The target is a CZB domain-containing protein from Chitinibacteraceae, possibly just one domain of the full protein. Its site is a helical surface that mixes aromatic and aliphatic side chains with a few charged ones. The binder is a nanobody, numbered sequentially rather than by an antibody scheme.

Target sequence: MEKLVAANQLNTFVEVSKIDHIAFKFKVYESVAGGAAMPNINDPHQCRFGRWYYEGEGKAQAGNHPVYRELEAPHNEIHQMGSQAFSAWQAGQKSQVIEALNRMENTSLKMIHILDKLID

Starting nanobody: EVQLVESGGGLVQPGGSLRLSCAASGYTSSITYTGWYRQAPGKGREFVAAIIRDGSTYYADSVKGRFTISRDNSKNTVYLQMNSLRAEDTAVYYCAALVILNDLYKYWGQGTQVTVSS

A model of the two together, with the target as the first chain:
Amino acid sequence: MEKLVAANQLNTFVEVSKIDHIAFKFKVYESVAGGAAMPNINDPHQCRFGRWYYEGEGKAQAGNHPVYRELEAPHNEIHQMGSQAFSAWQAGQKSQVIEALNRMENTSLKMIHILDKLID
Amino acid sequence: EVQLVESGGGLVQPGGSLRLSCAASGYTSSITYTGWYRQAPGKGREFVAAIIRDGSTYYADSVKGRFTISRDNSKNTVYLQMNSLRAEDTAVYYCAALVILNDLYKYWGQGTQVTVSS
Repeated sequence: MEKLVAANQLNTFVEVSKIDHIAFKFKVYESVAGGAAMPNINDPHQCRFGRWYYEGEGKAQAGNHPVYRELEAPHNEIHQMGSQAFSAWQAGQKSQVIEALNRMENTSLKMIHILDKLID
Repeated sequence: EVQLVESGGGLVQPGGSLRLSCAASGYTSSITYTGWYRQAPGKGREFVAAIIRDGSTYYADSVKGRFTISRDNSKNTVYLQMNSLRAEDTAVYYCAALVILNDLYKYWGQGTQVTVSS
């Protein structure tokens, strides 16, 4: 019972993390494509995944998994690239927007793969 | 260069359905974002739905559960399936694409009218 409940909670959190990640990418693209003002992009430590990883149940739920520590770098990079894309767009620096968006997408794929391994 | 052509708009009764198409031609393999927007008379243009390169989809809260965006890469076409239509969905619907090649380009279609009226 307790082990099954813990596994379901981690699976649910992984799916929520993917949804939040997709929503973050959407906000970046909407700022560039639609011209909408970008809301303040969350500090990677303050978003739902960041709080789980740094301050919450992440270590207890998944800390023994070999890929757990691999989550930090791509998560932080996604936030950084989204912020850089927005800042470059505001400054009219199109080549920097392209670089940031491409890195964000590549790192997003890595993050999704690592998250899937946590629950495999 | 990318060209976008919307189609599928029309007059429909409340509760009805329409499917909009956004057909792309040109350097379509470089499209990283396709979004649907709408503009009602006297209002600003608002986001409706989008699909990005990895297949992820996004919806405005006002259309979640009623609209579905999808993509057919073999036809270079993005669809917006609109179900349970309401009078407040009446607007000109535009598709937009973000293309990344050696530079960043934004393209808009001409728009297609959707009218929901009894």

Every structure and outcome here is a model's prediction, not a laboratory measurement. Each trial makes one or more swaps in the binder and is compared with the reference, the best design so far.

Trial 1 makes the swap L98->A in CDR3 and is predicted to weaken binding. The leucine rests against target Y29 and V32, and the variant has no reliable pose. Alanine is probably too short to cover this hydrophobic patch.

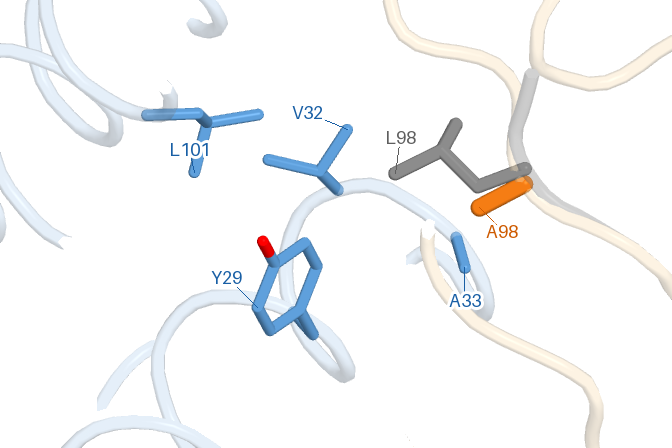
L98->A is overlaid on the earlier pose near target Y29 and V32, with the old side chain gray, the new one orange and target residues blue. Throughout, dashed lines are the polar contacts of just the one model drawn; the description keeps to bonds found in a majority of the models.

Trial 2, T32->M in CDR1, scores above the reference. Threonine only grazes target Y29, whereas the longer, flexible methionine packs against it, a plausible source of the gain. Elsewhere, binder L98 reaches target A33 and binder D103 forms a salt bridge with target K94, though binder Y37 and L104 lose some packing. This becomes the reference.

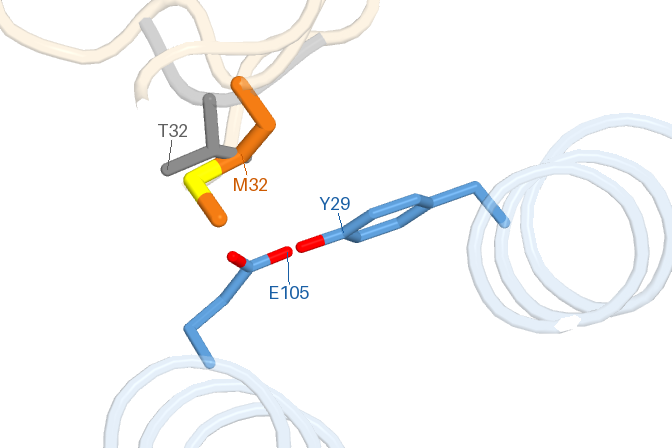
T32->M is shown with target Y29 and E105.

With Y33->R in trial 3, the modelled interface deteriorates sharply. This CDR1 tyrosine lies against target F26 and Y29 and hydrogen-bonds to target E30. Arginine could in principle pair with the glutamate, but no dependable pose emerges, suggesting that a charge cannot replace the hydrophobic packing.

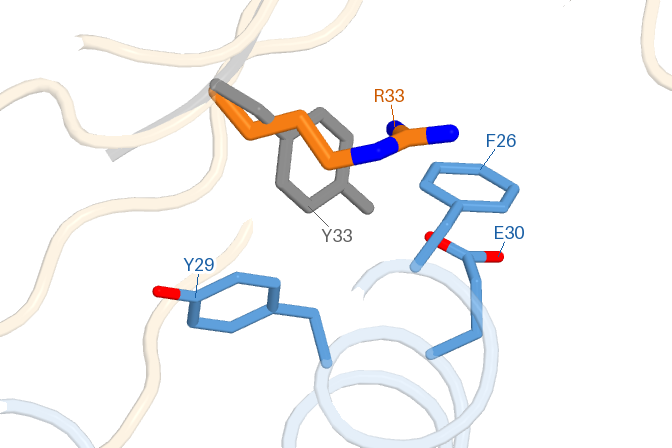
Y33->R is overlaid on the earlier pose beside target F26, Y29 and E30.

Trial 4 tries S56->V in CDR2 and scores far below the reference. Serine sits against target I22, so valine might seem a natural partner, yet the model cannot place the variant with confidence. A branched side chain may crowd the spot or disturb the loop.

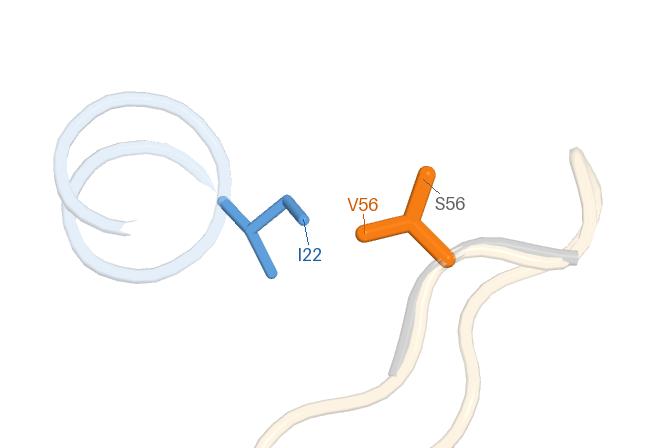
S56->V is overlaid on the earlier pose next to target I22.

In trial 5, R53->G leaves predicted binding essentially unchanged. Neither residue at this CDR2 position holds a steady target contact. Binder L104 trades target V32 for V97 and I98, while the contacts of binder L98 with target Y29 and binder D103 with target K94 drop out. The reference stays.

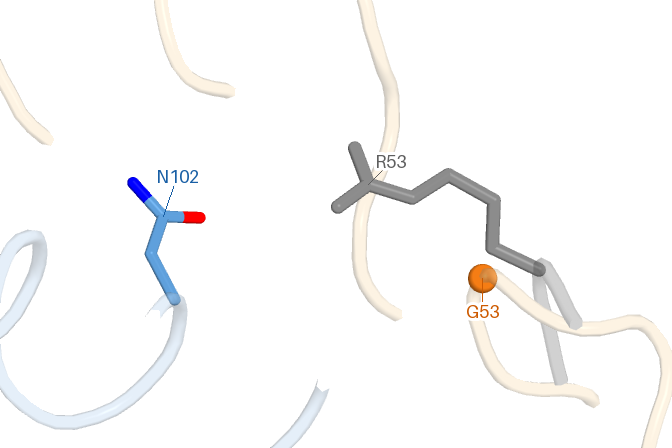
R53->G is shown with target N102.

Trial 6 combines Y33->L, D54->G and S56->I and is predicted to weaken binding greatly. It removes the groups that bond to target E30 and K25, and no trustworthy pose remains. The swaps cannot be separated, although a branched residue at binder position 56 recalls trial 4.

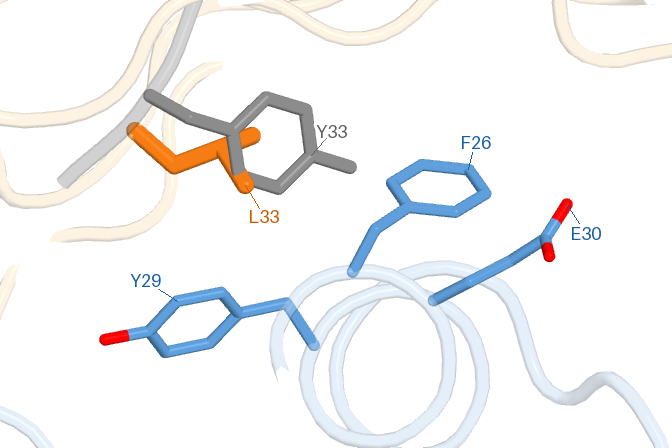
Y33->L is shown with target F26, Y29 and E30.

Trial 7, with Y33->L, T57->F and Y58->L, scores about level with the reference, which is kept. Binder L33 still covers target F26 and Y29, without the hydrogen bond to E30. Binder L58 keeps target A23 and F26 but loses I22, which binder position 57 only brushes before and after. In this combination, leucine seems able to do much of each tyrosine's work.

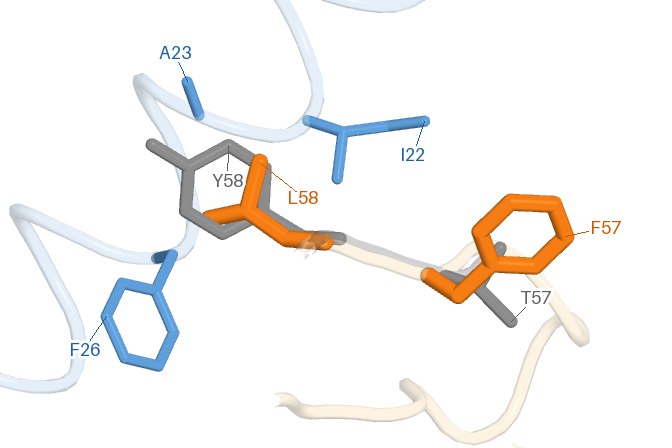
Y58->L and T57->F are shown with target I22, A23 and F26.

Trial 8 changes CDR3 with D103->N, and the modelled interface deteriorates. The aspartate forms a salt bridge with target K94. Asparagine has a similar shape but no charge, and its pose is uncertain, so the charge probably helps here.

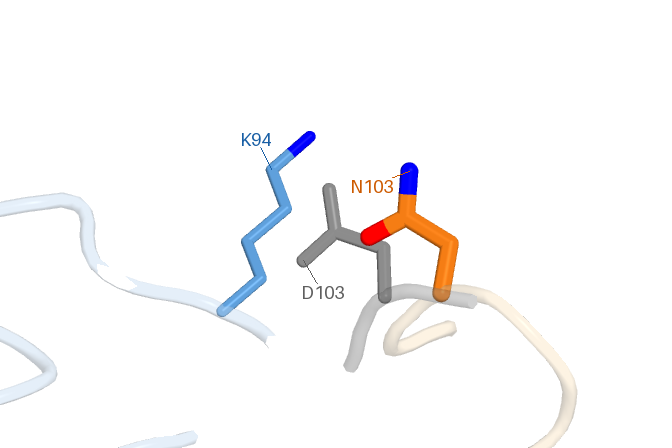
D103->N is overlaid on the earlier pose near target K94.

R53->L, D54->W and L101->M, together in trial 9, score far below the reference, with no reliable pose. Of the original residues, only binder D54 has a firm contact, its salt bridge with target K25. The bulk of tryptophan may be a poor fit there, but this trial cannot isolate it.

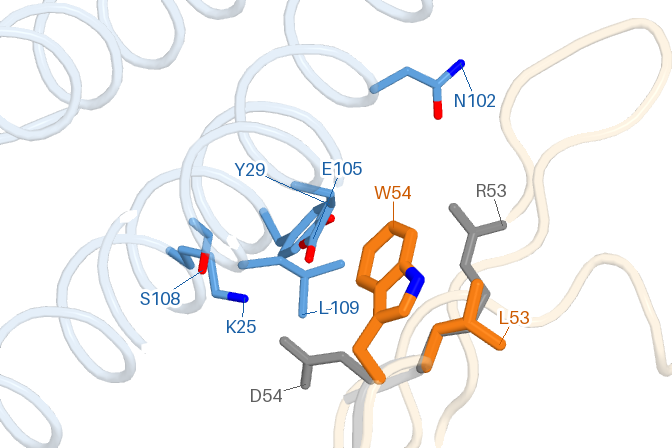
D54->W and R53->L are overlaid on the earlier pose near target K25, Y29, N102 and E105.

Trial 10 applies M32->T, D54->G and I100->T and is predicted to weaken binding. It undoes the methionine that packs on target Y29, removes the charge facing target K25, and puts a small polar residue where isoleucine meets target I98 and L101. The pose is uncertain, and lost hydrophobic packing is one possible cause.

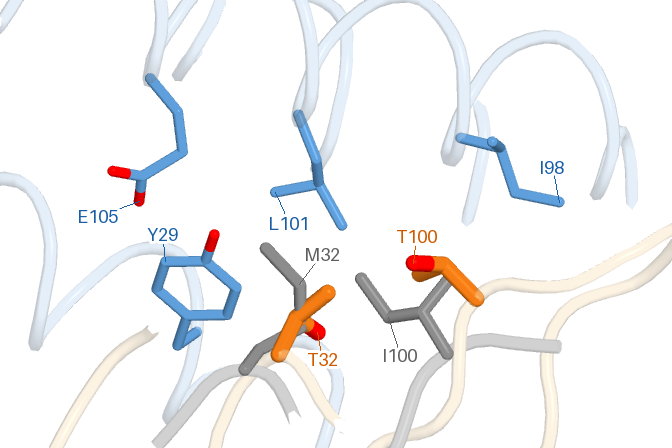
I100->T and M32->T are shown with target Y29, I98, L101 and E105.

In trial 11, I100->L in CDR3 scores below the reference. Leucine matches isoleucine in size and hydrophobicity but branches farther from the backbone. The model finds no secure placement, which suggests that shape matters against target I98 and L101.

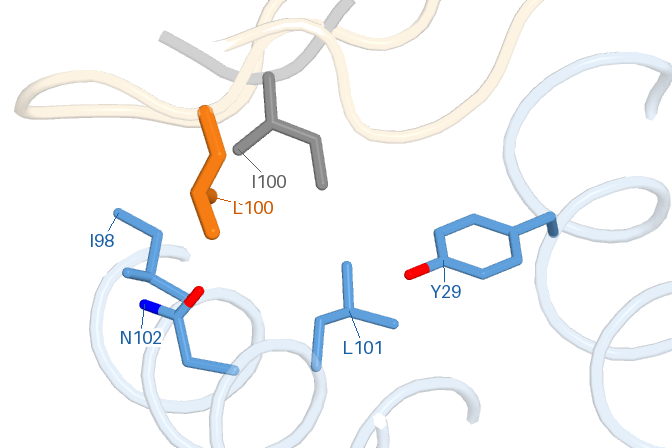
I100->L is shown with target Y29, I98, L101 and N102.

Trial 12 introduces D54->S, T57->S and D103->S, and the modelled interface deteriorates badly. The acids that pair with target K25 and K94 are both gone, and no dependable pose is found. This agrees with trial 8 without singling out any swap.

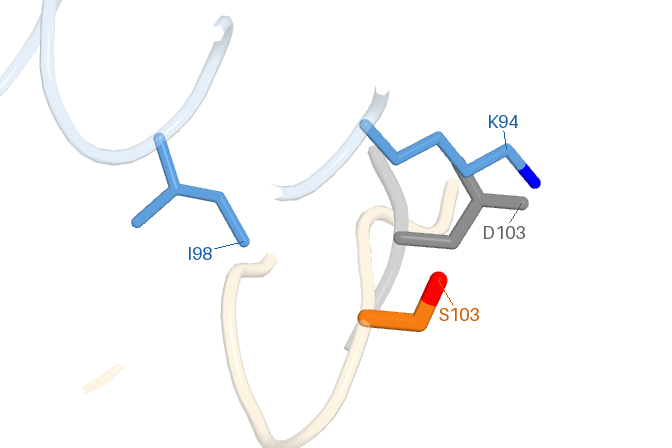
D103->S is shown with target K94 and I98.

For trial 13 the swaps are R53->H, Y58->I and N102->L, which together are predicted to weaken binding severely. Binder R53 and N102 have little target contact, while binder Y58 spans target I22, A23 and F26. Isoleucine may cover that surface poorly, but with several swaps and an unresolved pose this is tentative.

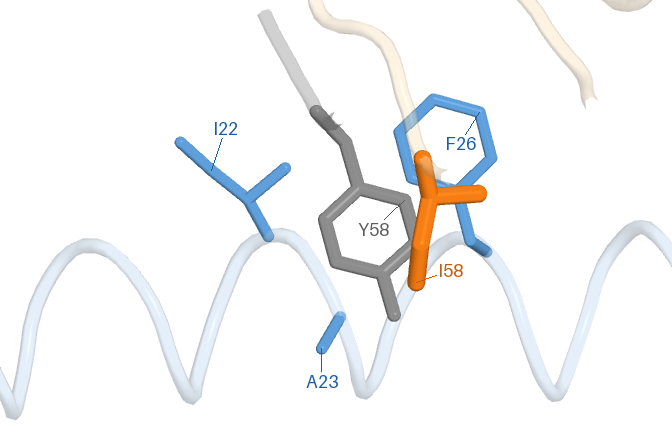
Y58->I is shown with target I22, A23 and F26.

Trial 14 makes D54->G alone and scores far above the reference. The aspartate pairs with target K25 but also lies near the like-charged target E105. Glycine only skims target E105 and L109, and binder L104 moves from target V32 to V97. Relief of repulsion, or a freer CDR2 backbone, may outweigh the lost salt bridge in this pose. The losses in trials 6 and 10 therefore probably involve their other swaps. This variant is the new reference.

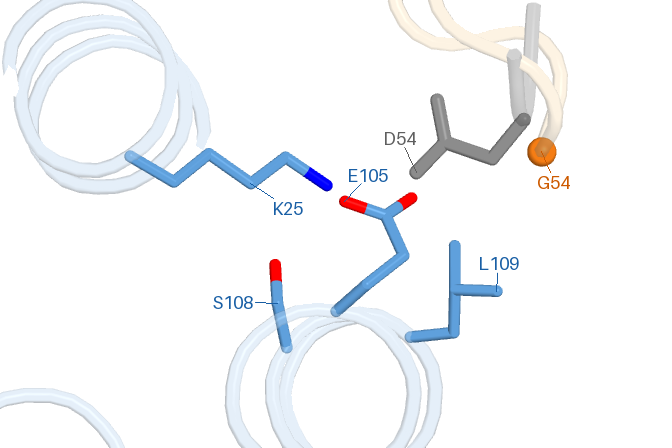
D54->G is shown with target K25, E105, S108 and L109.

With Y33->H, Y58->T and L101->F in trial 15, the modelled interface deteriorates markedly. The pose shifts. Binder H33 keeps target Y29 and the hydrogen bond to E30 but loses F26, binder T58 keeps target F26 but loses A23, and binder F101 finds no steady partner. Binder F47 also leaves target F26, and although binder I52 and S56 move onto that ring, they apparently do not compensate.

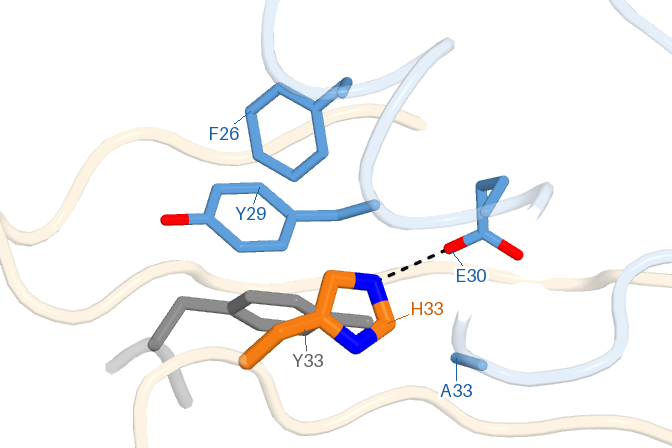
Y33->H is shown with target F26, Y29, E30 and A33.

Trial 16 brings together R53->G, G54->D and L104->E and is predicted to strengthen binding. The pose shifts here too. Binder position 104, in CDR3, exchanges packing on target V97 for a salt bridge with target K94. The restored binder D54 now lies against target I22, with no sign of its earlier repulsion, and binder G53 has no steady contact. Binder Y33 and Y37 lose hydrogen bonds to target E30, but the former gains packing on target E30 and A33, the latter on G34. The salt bridge is an appealing explanation, yet the credit belongs to the combination, which becomes the reference.

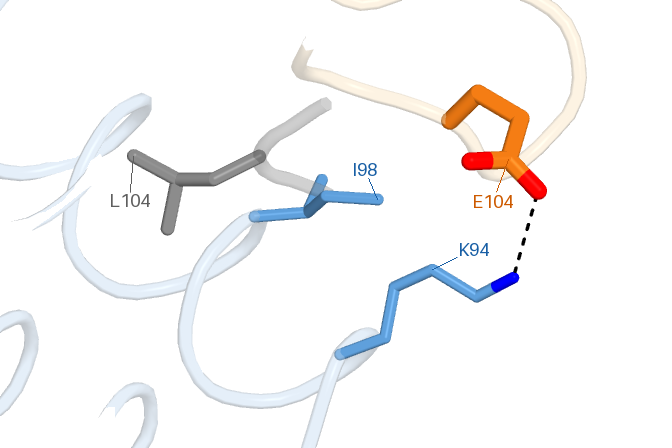
L104->E is shown with target K94 and I98, with the old binder overlaid on the new pose.

Trial 17, K106->M in CDR3, scores far below the reference. The lysine packs on target A33 and hydrogen-bonds to the backbone of target V32 and A33. Methionine has similar reach but lacks the amino group, which probably explains why the model no longer settles on a pose.

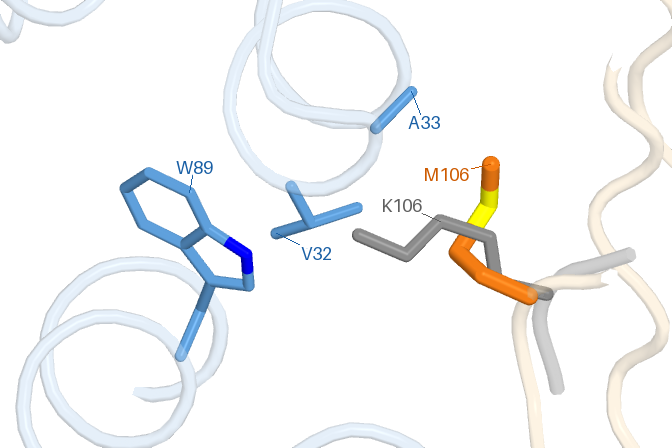
K106->M is overlaid on the earlier pose near target V32, A33 and W89.

The best design overall comes from trial 16 and differs from the start by T32->M, R53->G and L104->E. It scores far above the starting nanobody, and its predicted interface is moderately confident.

Final nanobody: EVQLVESGGGLVQPGGSLRLSCAASGYTSSIMYTGWYRQAPGKGREFVAAIIGDGSTYYADSVKGRFTISRDNSKNTVYLQMNSLRAEDTAVYYCAALVILNDEYKYWGQGTQVTVSS

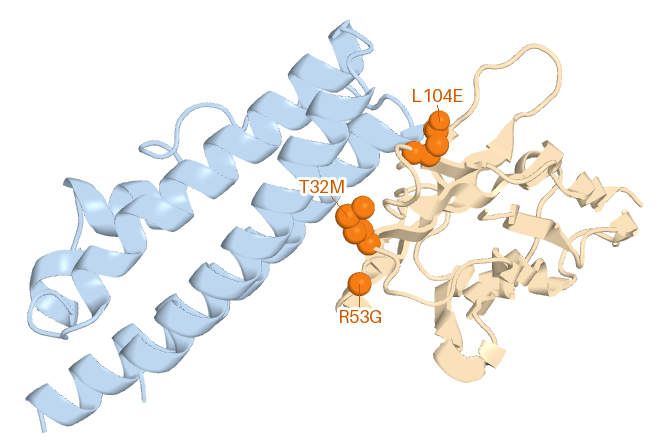
The whole final complex is shown with the target pale blue, the binder pale orange and the side chains that differ from the start as orange spheres.

The predictions favor hydrophobic cover over target F26, Y29, V32 and A33, supplied by binder M32, Y33, L98 and Y58 alongside the untested framework residue F47. Leucine appears tolerable at binder positions 33 and 58, whereas designs with more polar replacements there score poorly. Against target I98, binder position 100 prefers isoleucine even to leucine.

Around this core, the predictions favor an acid in CDR3 facing target K94, from binder position 103 or 104 depending on the pose, and lysine at binder position 106 to meet the backbone of target V32 and A33. Binder position 54 depends on context: glycine is preferred when it faces target E105, while aspartate is accommodated beside target I22. The changes they disfavor are shortening binder L98, putting a branched side chain at binder position 56, and removing the charge from either the partner of target K94 or binder K106.